# Shaping a nanobody against a helix-turn-helix regulator

The target is a helix-turn-helix transcriptional regulator from Bacillaceae, or possibly one domain of it. Its binding site is mostly helical, with acidic side chains, hydrophobic patches and accessible loop backbone.

Target sequence: MKVIRYHYNPNQLMIDLRKERDMTQQQLADELSVSQTMVAEVEAGRKQFNEEKQESIAYILGATAKELFPERIDRRRVNFKNKYQNN

Starting nanobody (VHH): EVQLQASGGGFVQPGGSLRLSCAASGYPYSLYNVGWFRQAPGKEREFVSAIIGVTKDKTYYADSVKGRFTISRDNSKNTVYLQMNSLRAEDTATYYCAPARRYRGIVTPVSDDYWGQGTQVTVSS

Structure prediction before any mutation:
Amino acid sequence: MKVIRYHYNPNQLMIDLRKERDMTQQQLADELSVSQTMVAEVEAGRKQFNEEKQESIAYILGATAKELFPERIDRRRVNFKNKYQNN
Amino acid sequence: EVQLQASGGGFVQPGGSLRLSCAASGYPYSLYNVGWFRQAPGKEREFVSAIIGVTKDKTYYADSVKGRFTISRDNSKNTVYLQMNSLRAEDTATYYCAPARRYRGIVTPVSDDYWGQGTQVTVSS
């Protein structure tokens, strides 16, 4: 039996910077006023914060939003390409 | 955008004390990640101290200032302080505060783009 696994791109910088502060996902979620599940999904690469939350988390973690979320500029292009150019 | 303004420098005798202030403006998280850096003429900018944290603050000091300098945060005044005691001639420098982070054991500024004018500390007889 073949097991097919979906690949997710974890946001390793976000994870690493949170851990450098000894912060749990719940503690970070509390600072952002989001659920712990949302933090976990964003760290796993399955969901994304809106731009306002991206800026907030960058300030919290001591980073620029650009380095934490480099694909935010290209996110619509990736989704558009996948939607209409499924080769 | 976070804006950090350093002040409180001055002229002081060896063994004296001085308190620097880093006042923040901008976003509500401005004080979570503040570092002090200094640069003497002809030398590269070096790390001095940082306060980093959200729920529990962590403080970091360069070896050359441990035991003499204390960093603290007063959220009610939106300000980070650097209390400098037992000052020595080699502490003479322009002091800057900037957003900072600790990553892989090293404290660095978040960005190299803005360093403000800083505040001069001169320790001399």

Numbering is sequential along each chain and follows no antibody scheme. Nothing here has been measured: all structures and outcomes are computed predictions.

At the start, the binder's CDR1 loop lies against target E31, Y59 and I60, CDR2 meets target D22, M23 and E31, and CDR3 reaches target D16, G62 and E67. Each design makes replacements in the incumbent, the best binder so far.

## Design 1: Y32->W/V54->A

Suppose Y32->W/V54->A is swapped in. Would that be an upgrade for binding?

Prediction: No, a downgrade. In CDR1, Y32 hydrogen-bonds to target E31 and packs against E31 and I60, whereas the larger tryptophan only grazes E31. In CDR2, alanine keeps valine's contact with target M23 but not E31. Either loss could contribute, and the starting binder stays.

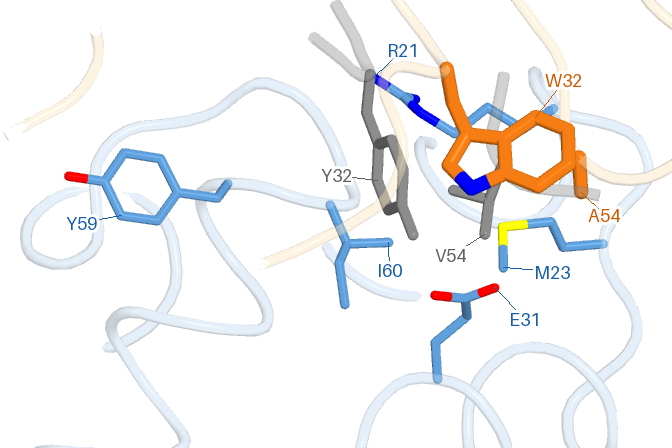
Y32->W/V54->A near target R21, M23, E31, Y59 and I60, with old side chains gray, new ones orange and target residues blue. The close-ups each come from a single predicted structure, whose polar contacts are dashed; the description keeps to bonds found in a majority of the models.

## Design 2: N33->Y/Y103->L

Does the N33->Y/Y103->L variant outperform the incumbent at binding?

Prediction: No, it underperforms badly. The replacements remove N33's hydrogen bonds to target R21 and the Y59 and I60 backbone, along with Y103's bond from CDR3 to target D16. No reliable pose emerges, so the new contacts are unknown.

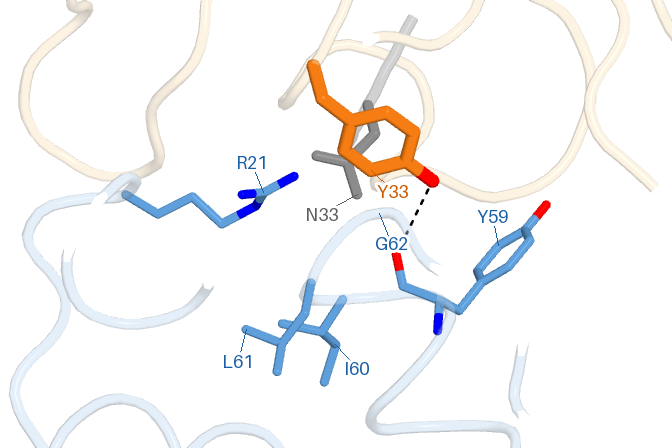
N33->Y near target R21, Y59, I60 and G62.

## Design 3: V54->G/T55->N

Is the effect of V54->G/T55->N on affinity enhancing, neutral or detrimental?

Prediction: Enhancing, and this becomes the incumbent. Threonine only brushes target Q27, while asparagine hydrogen-bonds to it, rests against D22 and pairs backbone to backbone with R21. Glycine gives up valine's packing on target M23 and E31, but its flexibility may let CDR2 settle closer. Binder Y32 loses its bond to target E31.

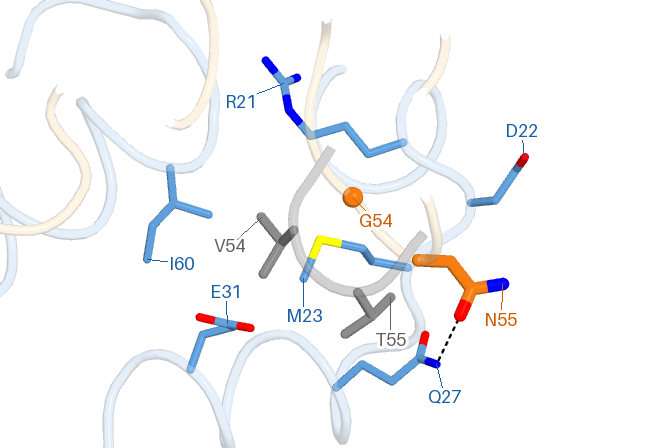
V54->G/T55->N near target R21, D22, M23 and Q27.

## Design 4: Y29->G/A100->L

Can the Y29->G/A100->L variant out-bind the incumbent?

Prediction: No, it falls far short, with no dependable pose. Glycine removes a CDR1 side chain that lies against target S56, Y59 and I60 and bonds to the E31 backbone. Leucine adds CDR3 bulk where alanine skims target G62. Lost packing or crowding could be responsible.

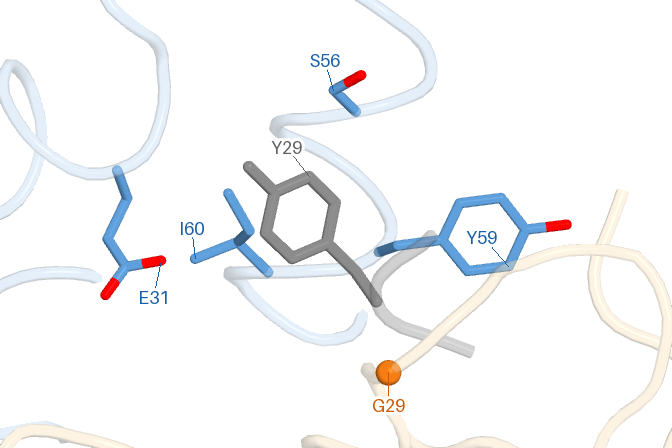
Y29->G, overlaid on the earlier pose, near target E31, S56, Y59 and I60.

## Design 5: G54->F

Suppose G54->F is introduced. Would binding get an upgrade?

Prediction: No, a large downgrade. Phenylalanine packs against target M23, Q27 and E31, where glycine makes little contact. However, binder Y29, N33 and N55 each lose a hydrogen bond to the target backbone, suggesting that the ring pushes the loops out of place.

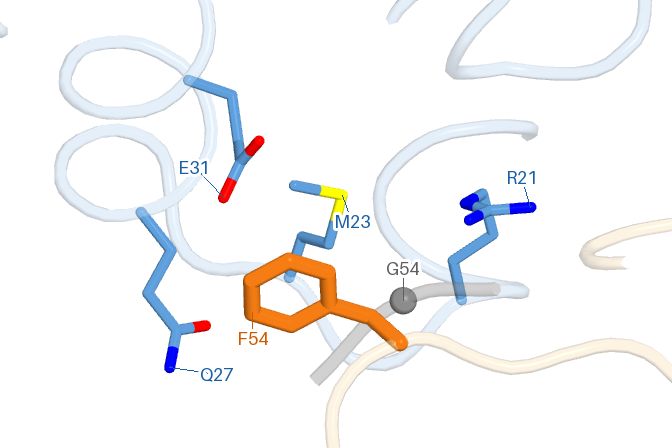
G54->F near target R21, M23, Q27 and E31.

## Design 6: N33->Y/V110->M

Does N33->Y/V110->M outperform the incumbent?

Prediction: No, it underperforms severely and cannot be placed with confidence. Tyrosine may be too large for N33's hydrogen-bonding niche. Methionine also lengthens a CDR3 side chain already seated on target G62, A63 and T64, so the cause is unresolved.

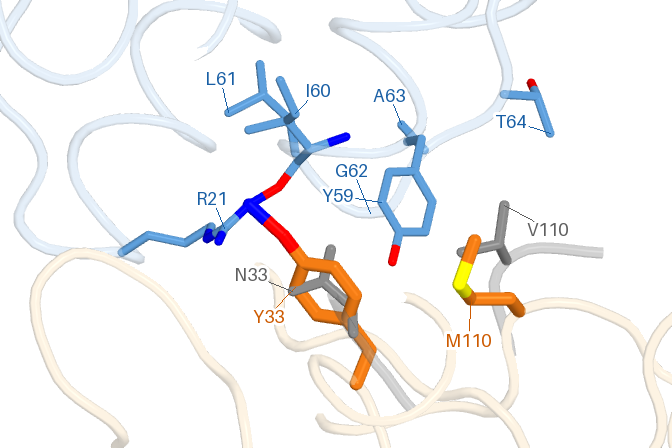
N33->Y/V110->M near target R21 and Y59 through T64.

## Design 7: R101->K/V110->S

How would you classify R101->K/V110->S for affinity: enhancing, neutral or detrimental?

Prediction: Strongly detrimental. In CDR3, lysine preserves arginine's salt bridge to target E67 and its packing on L17 and G62. Serine trades valine's packing on target G62 and T64 for a bond to the G62 backbone. Reduced hydrophobic contact may matter, but hardly explains so large a drop.

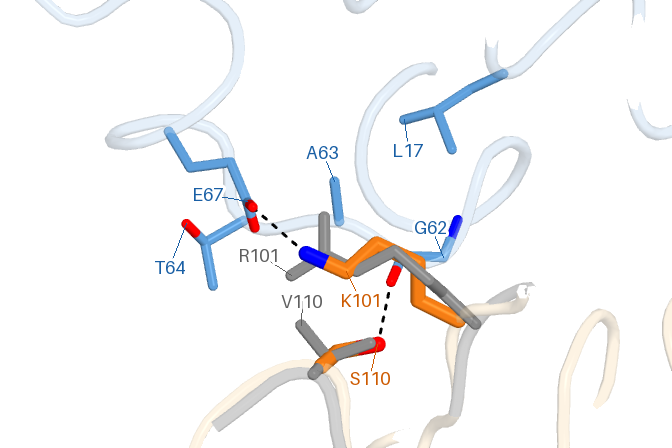
R101->K/V110->S near target L17, G62, A63, T64 and E67.

## Design 8: G53->H/Y103->R

Can G53->H/Y103->R out-bind the incumbent?

Prediction: Yes, it can, and both replacements carry forward. Where glycine skims target R21, H53 in CDR2 bonds to it through its own backbone, and also packs against and bonds to target E31. Arginine exchanges tyrosine's hydrogen bond to target D16 for salt bridges with D16 and E20, keeping contact with L17 but not L13. Both plausibly suit these acidic surfaces.

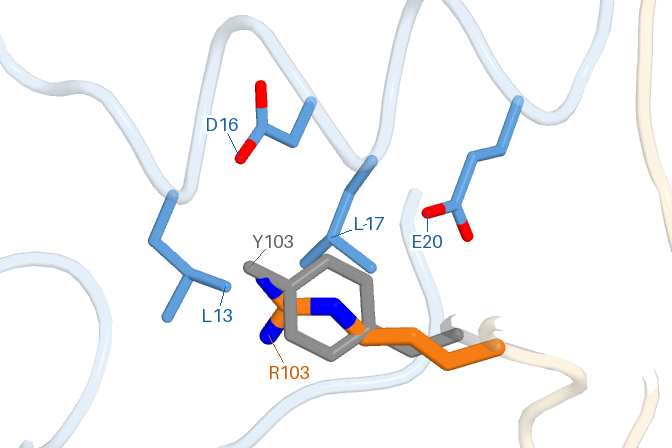
Y103->R near target L13, D16, L17 and E20.

## Design 9: H53->N/G54->V

Suppose CDR2 takes H53->N/G54->V. Would that be an upgrade?

Prediction: No, a steep downgrade, without a trustworthy pose. The histidine that engages target E31 is gone, and valine adds bulk where phenylalanine fares poorly. Either could unsettle the loop.

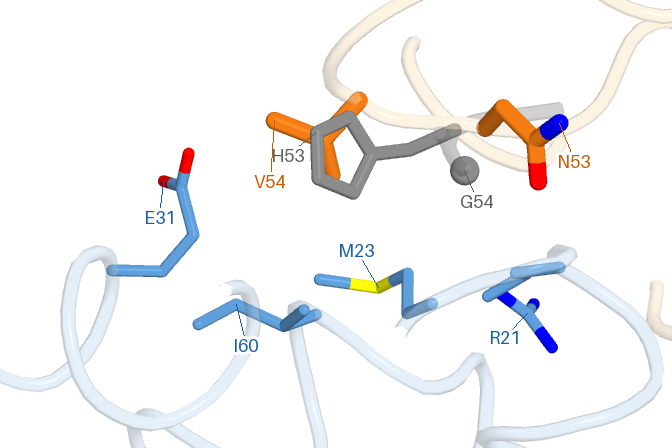
H53->N/G54->V near target R21, M23, E31 and I60.

## Design 10: Y32->Q

Does the Y32->Q variant outperform the incumbent at binding?

Prediction: No, it underperforms. Tyrosine rests on target I60, while glutamine only brushes E31, Y59 and I60. A flexible polar chain probably covers isoleucine less well than a ring does. The salt bridge to target E20 also shifts from binder R103 to R102.

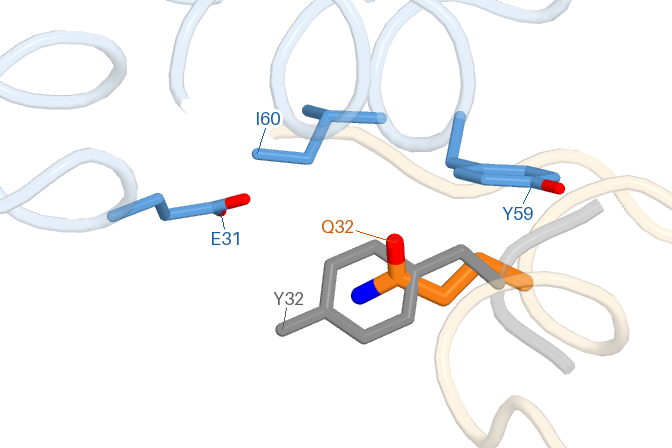
Y32->Q near target E31, Y59 and I60.

## Design 11: Y27->L/Y32->G

Is Y27->L/Y32->G enhancing, neutral or detrimental for affinity?

Prediction: Highly detrimental. Binder Y27 bonds to target S56 and packs against S56 and Y59, but leucine finds no lasting contact. Glycine surrenders Y32's packing on target I60. Binder Y29 also loses most of its hold, suggesting that these CDR1 rings support one another.

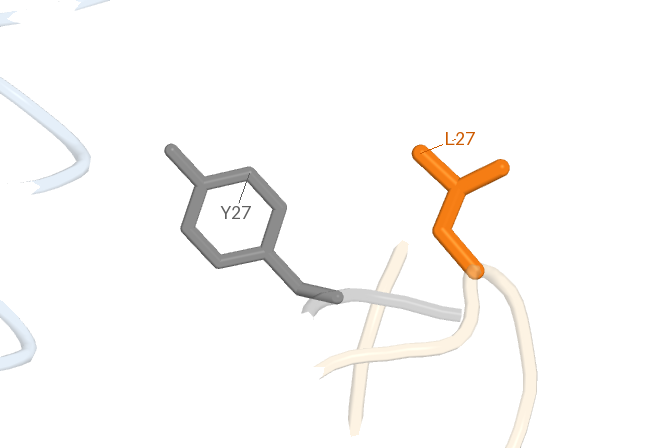
Y27->L, with the old binder overlaid on the new pose and no target residue near enough to draw.

## Design 12: H53->T/R102->K

Can the H53->T/R102->K variant out-bind the incumbent?

Prediction: No, it falls well short. In CDR3, lysine forms a salt bridge with target E20, which R102 only grazes. Threonine, however, loses histidine's contacts with target E31, and binder Y29 slips from target E31, S56 and I60. These losses appear to outweigh the added bridge.

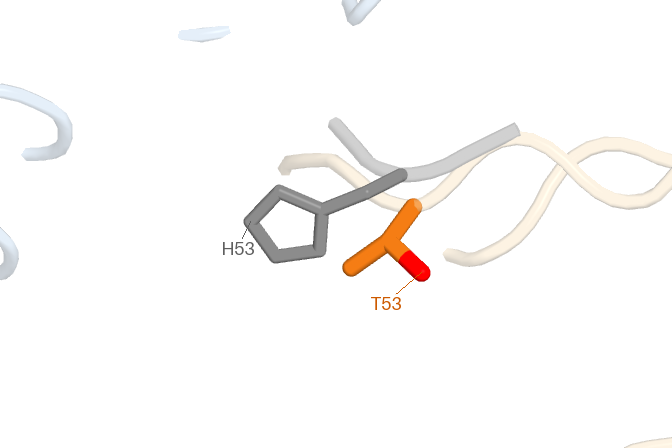
H53->T, with the old binder overlaid on the new pose and no target residue within drawing range.

## Design 13: Y29->Q/N33->Y

Suppose CDR1 receives Y29->Q/N33->Y. Would that upgrade binding?

Prediction: No, a major downgrade. Y29's aromatic packing and N33's hydrogen-bonding amide are removed together. Every design with N33->Y so far lacks a convincing pose, which casts suspicion on that replacement without isolating it.

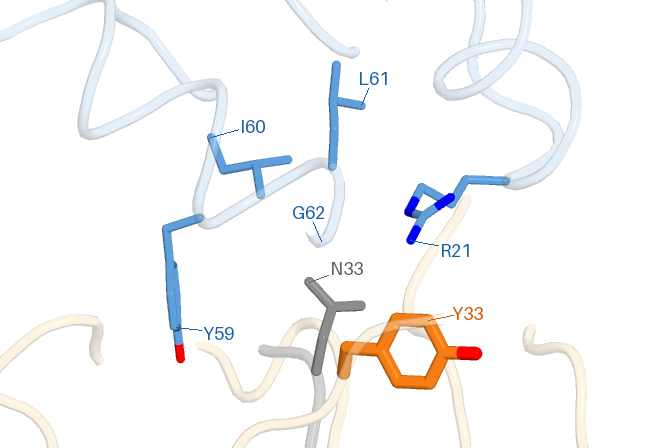
N33->Y beside target R21 and Y59 through G62.

## Design 14: Y32->F/N55->A

Does Y32->F/N55->A outperform the incumbent?

Prediction: No, they perform alike, and the incumbent stays. Phenylalanine keeps tyrosine's packing on target I60. Alanine loses asparagine's bond to target Q27 but retains the backbone pairing with R21 and contact with D22. The hydroxyl and amide therefore look dispensable here.

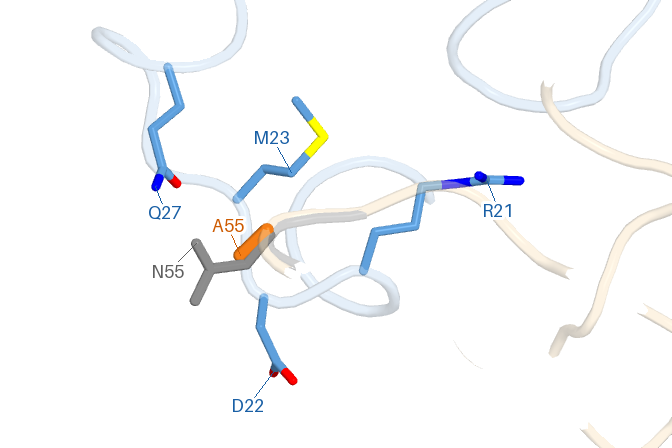
N55->A near target R21, D22, M23 and Q27.

## Design 15: H53->Y/R104->W

How does H53->Y/R104->W rate for affinity: enhancing, neutral or detrimental?

Prediction: Severely detrimental. Tyrosine reproduces neither of histidine's hydrogen bonds to target R21 and E31, perhaps because it is too large. In CDR3, R104 merely skims target E20, and tryptophan merely skims D16. Binder R102 takes over R103's bridge to target E20.

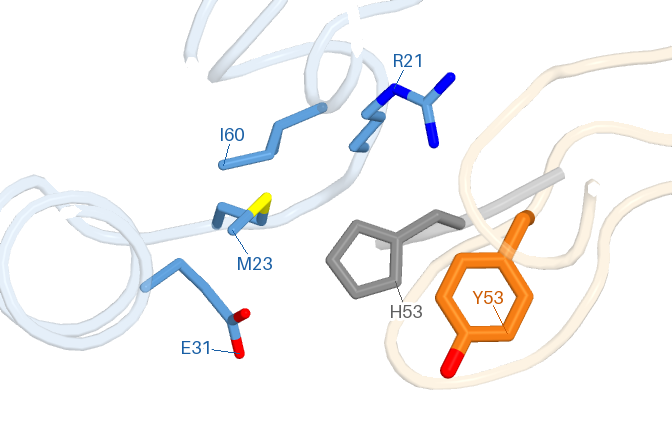
H53->Y near target R21, M23, E31 and I60.

## Design 16: N55->H/R101->I

Can N55->H/R101->I out-bind the incumbent?

Prediction: No, it falls far short. Histidine retains asparagine's contacts, but uncharged isoleucine loses arginine's salt bridge to target E67 and bond to the G62 backbone. Binder R103 leaves target D16 and E20 for E67. The missing charge is the likelier cause, though it is not tested alone.

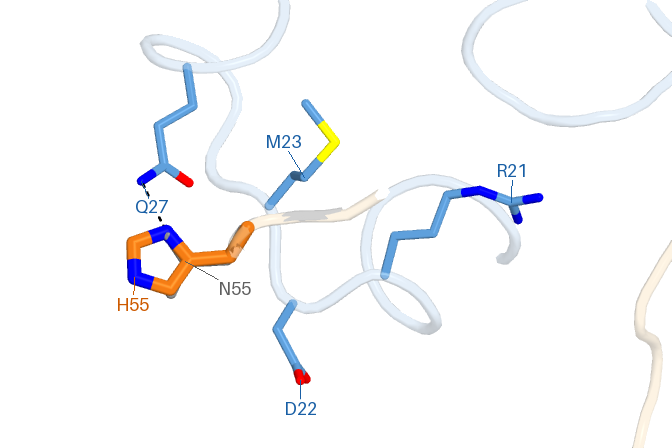
N55->H near target R21, D22, M23 and Q27.

## Design 17: R102->Y

Suppose R102->Y is swapped in. Would that be an upgrade for binding?

Prediction: Yes, an upgrade, giving a new incumbent. Arginine only brushes target E20, whereas Y102 bonds through its backbone to target R21. Binder N33 and H53 lose their bonds to that residue, and R101 loses its bond to target G62, so the contacts do not clearly explain the gain.

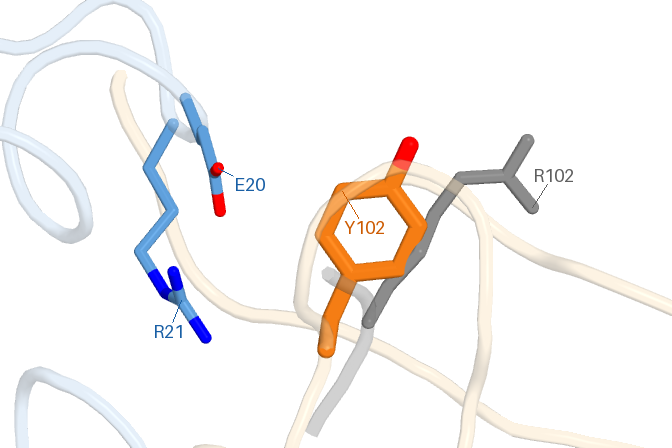
R102->Y near target E20 and R21.

## Design 18: H53->G

Does the H53->G variant outperform the incumbent at binding?

Prediction: No, it underperforms. Glycine gives up histidine's hydrogen bond and packing with target E31 and only grazes R21. Because this replacement comes alone, it supports a contribution from the histidine itself.

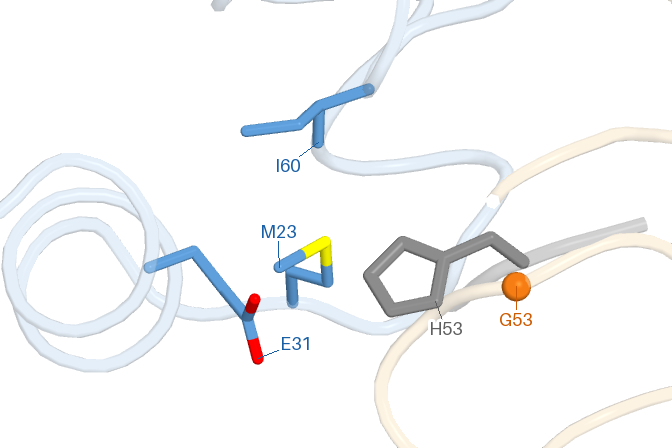
H53->G near target M23, E31 and I60.

## What this target wants

Design 17 is the overall best and is predicted to bind far better than the start. It carries G53->H/V54->G/T55->N/R102->Y/Y103->R.

Final sequence: EVQLQASGGGFVQPGGSLRLSCAASGYPYSLYNVGWFRQAPGKEREFVSAIIHGNKDKTYYADSVKGRFTISRDNSKNTVYLQMNSLRAEDTATYYCAPARYRRGIVTPVSDDYWGQGTQVTVSS

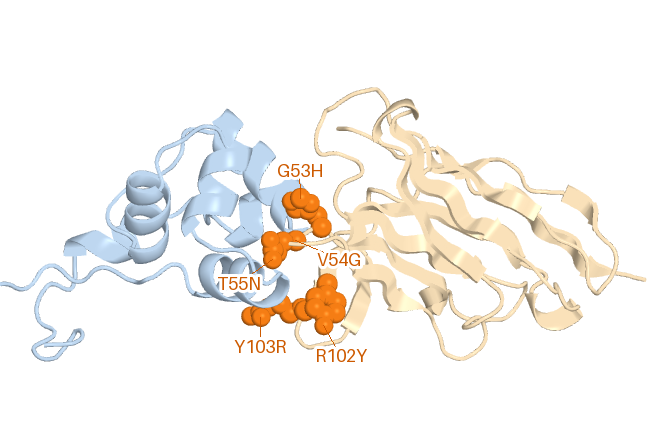
The final complex, with the target pale blue, the binder pale orange and side chains that differ from the start as orange spheres.

In CDR1, the predictions favor aromatic rings at 27, 29 and 32 against target S56, Y59 and I60, with tyrosine or phenylalanine at 32. They also favor a compact asparagine at 33, bonding to the target backbone.

In CDR2, they favor histidine at 53 facing target E31, followed by glycine at 54. Position 55 seems to work mainly through backbone pairing with target R21, while binder K58 forms a salt bridge with target D22.

In CDR3, they favor arginine at 101 for target E67 and at 103 for target D16 and E20, tyrosine at 102, and valine at 110 against target G62 through T64.

The predictions argue against bulk at binder position 54, removing H53 and losing the ring at 32. Paired replacements also caution against enlarging N33, stripping the other CDR1 rings or altering R101 and V110. An added contact offers little if it dislodges the surrounding hydrogen bonds and packing.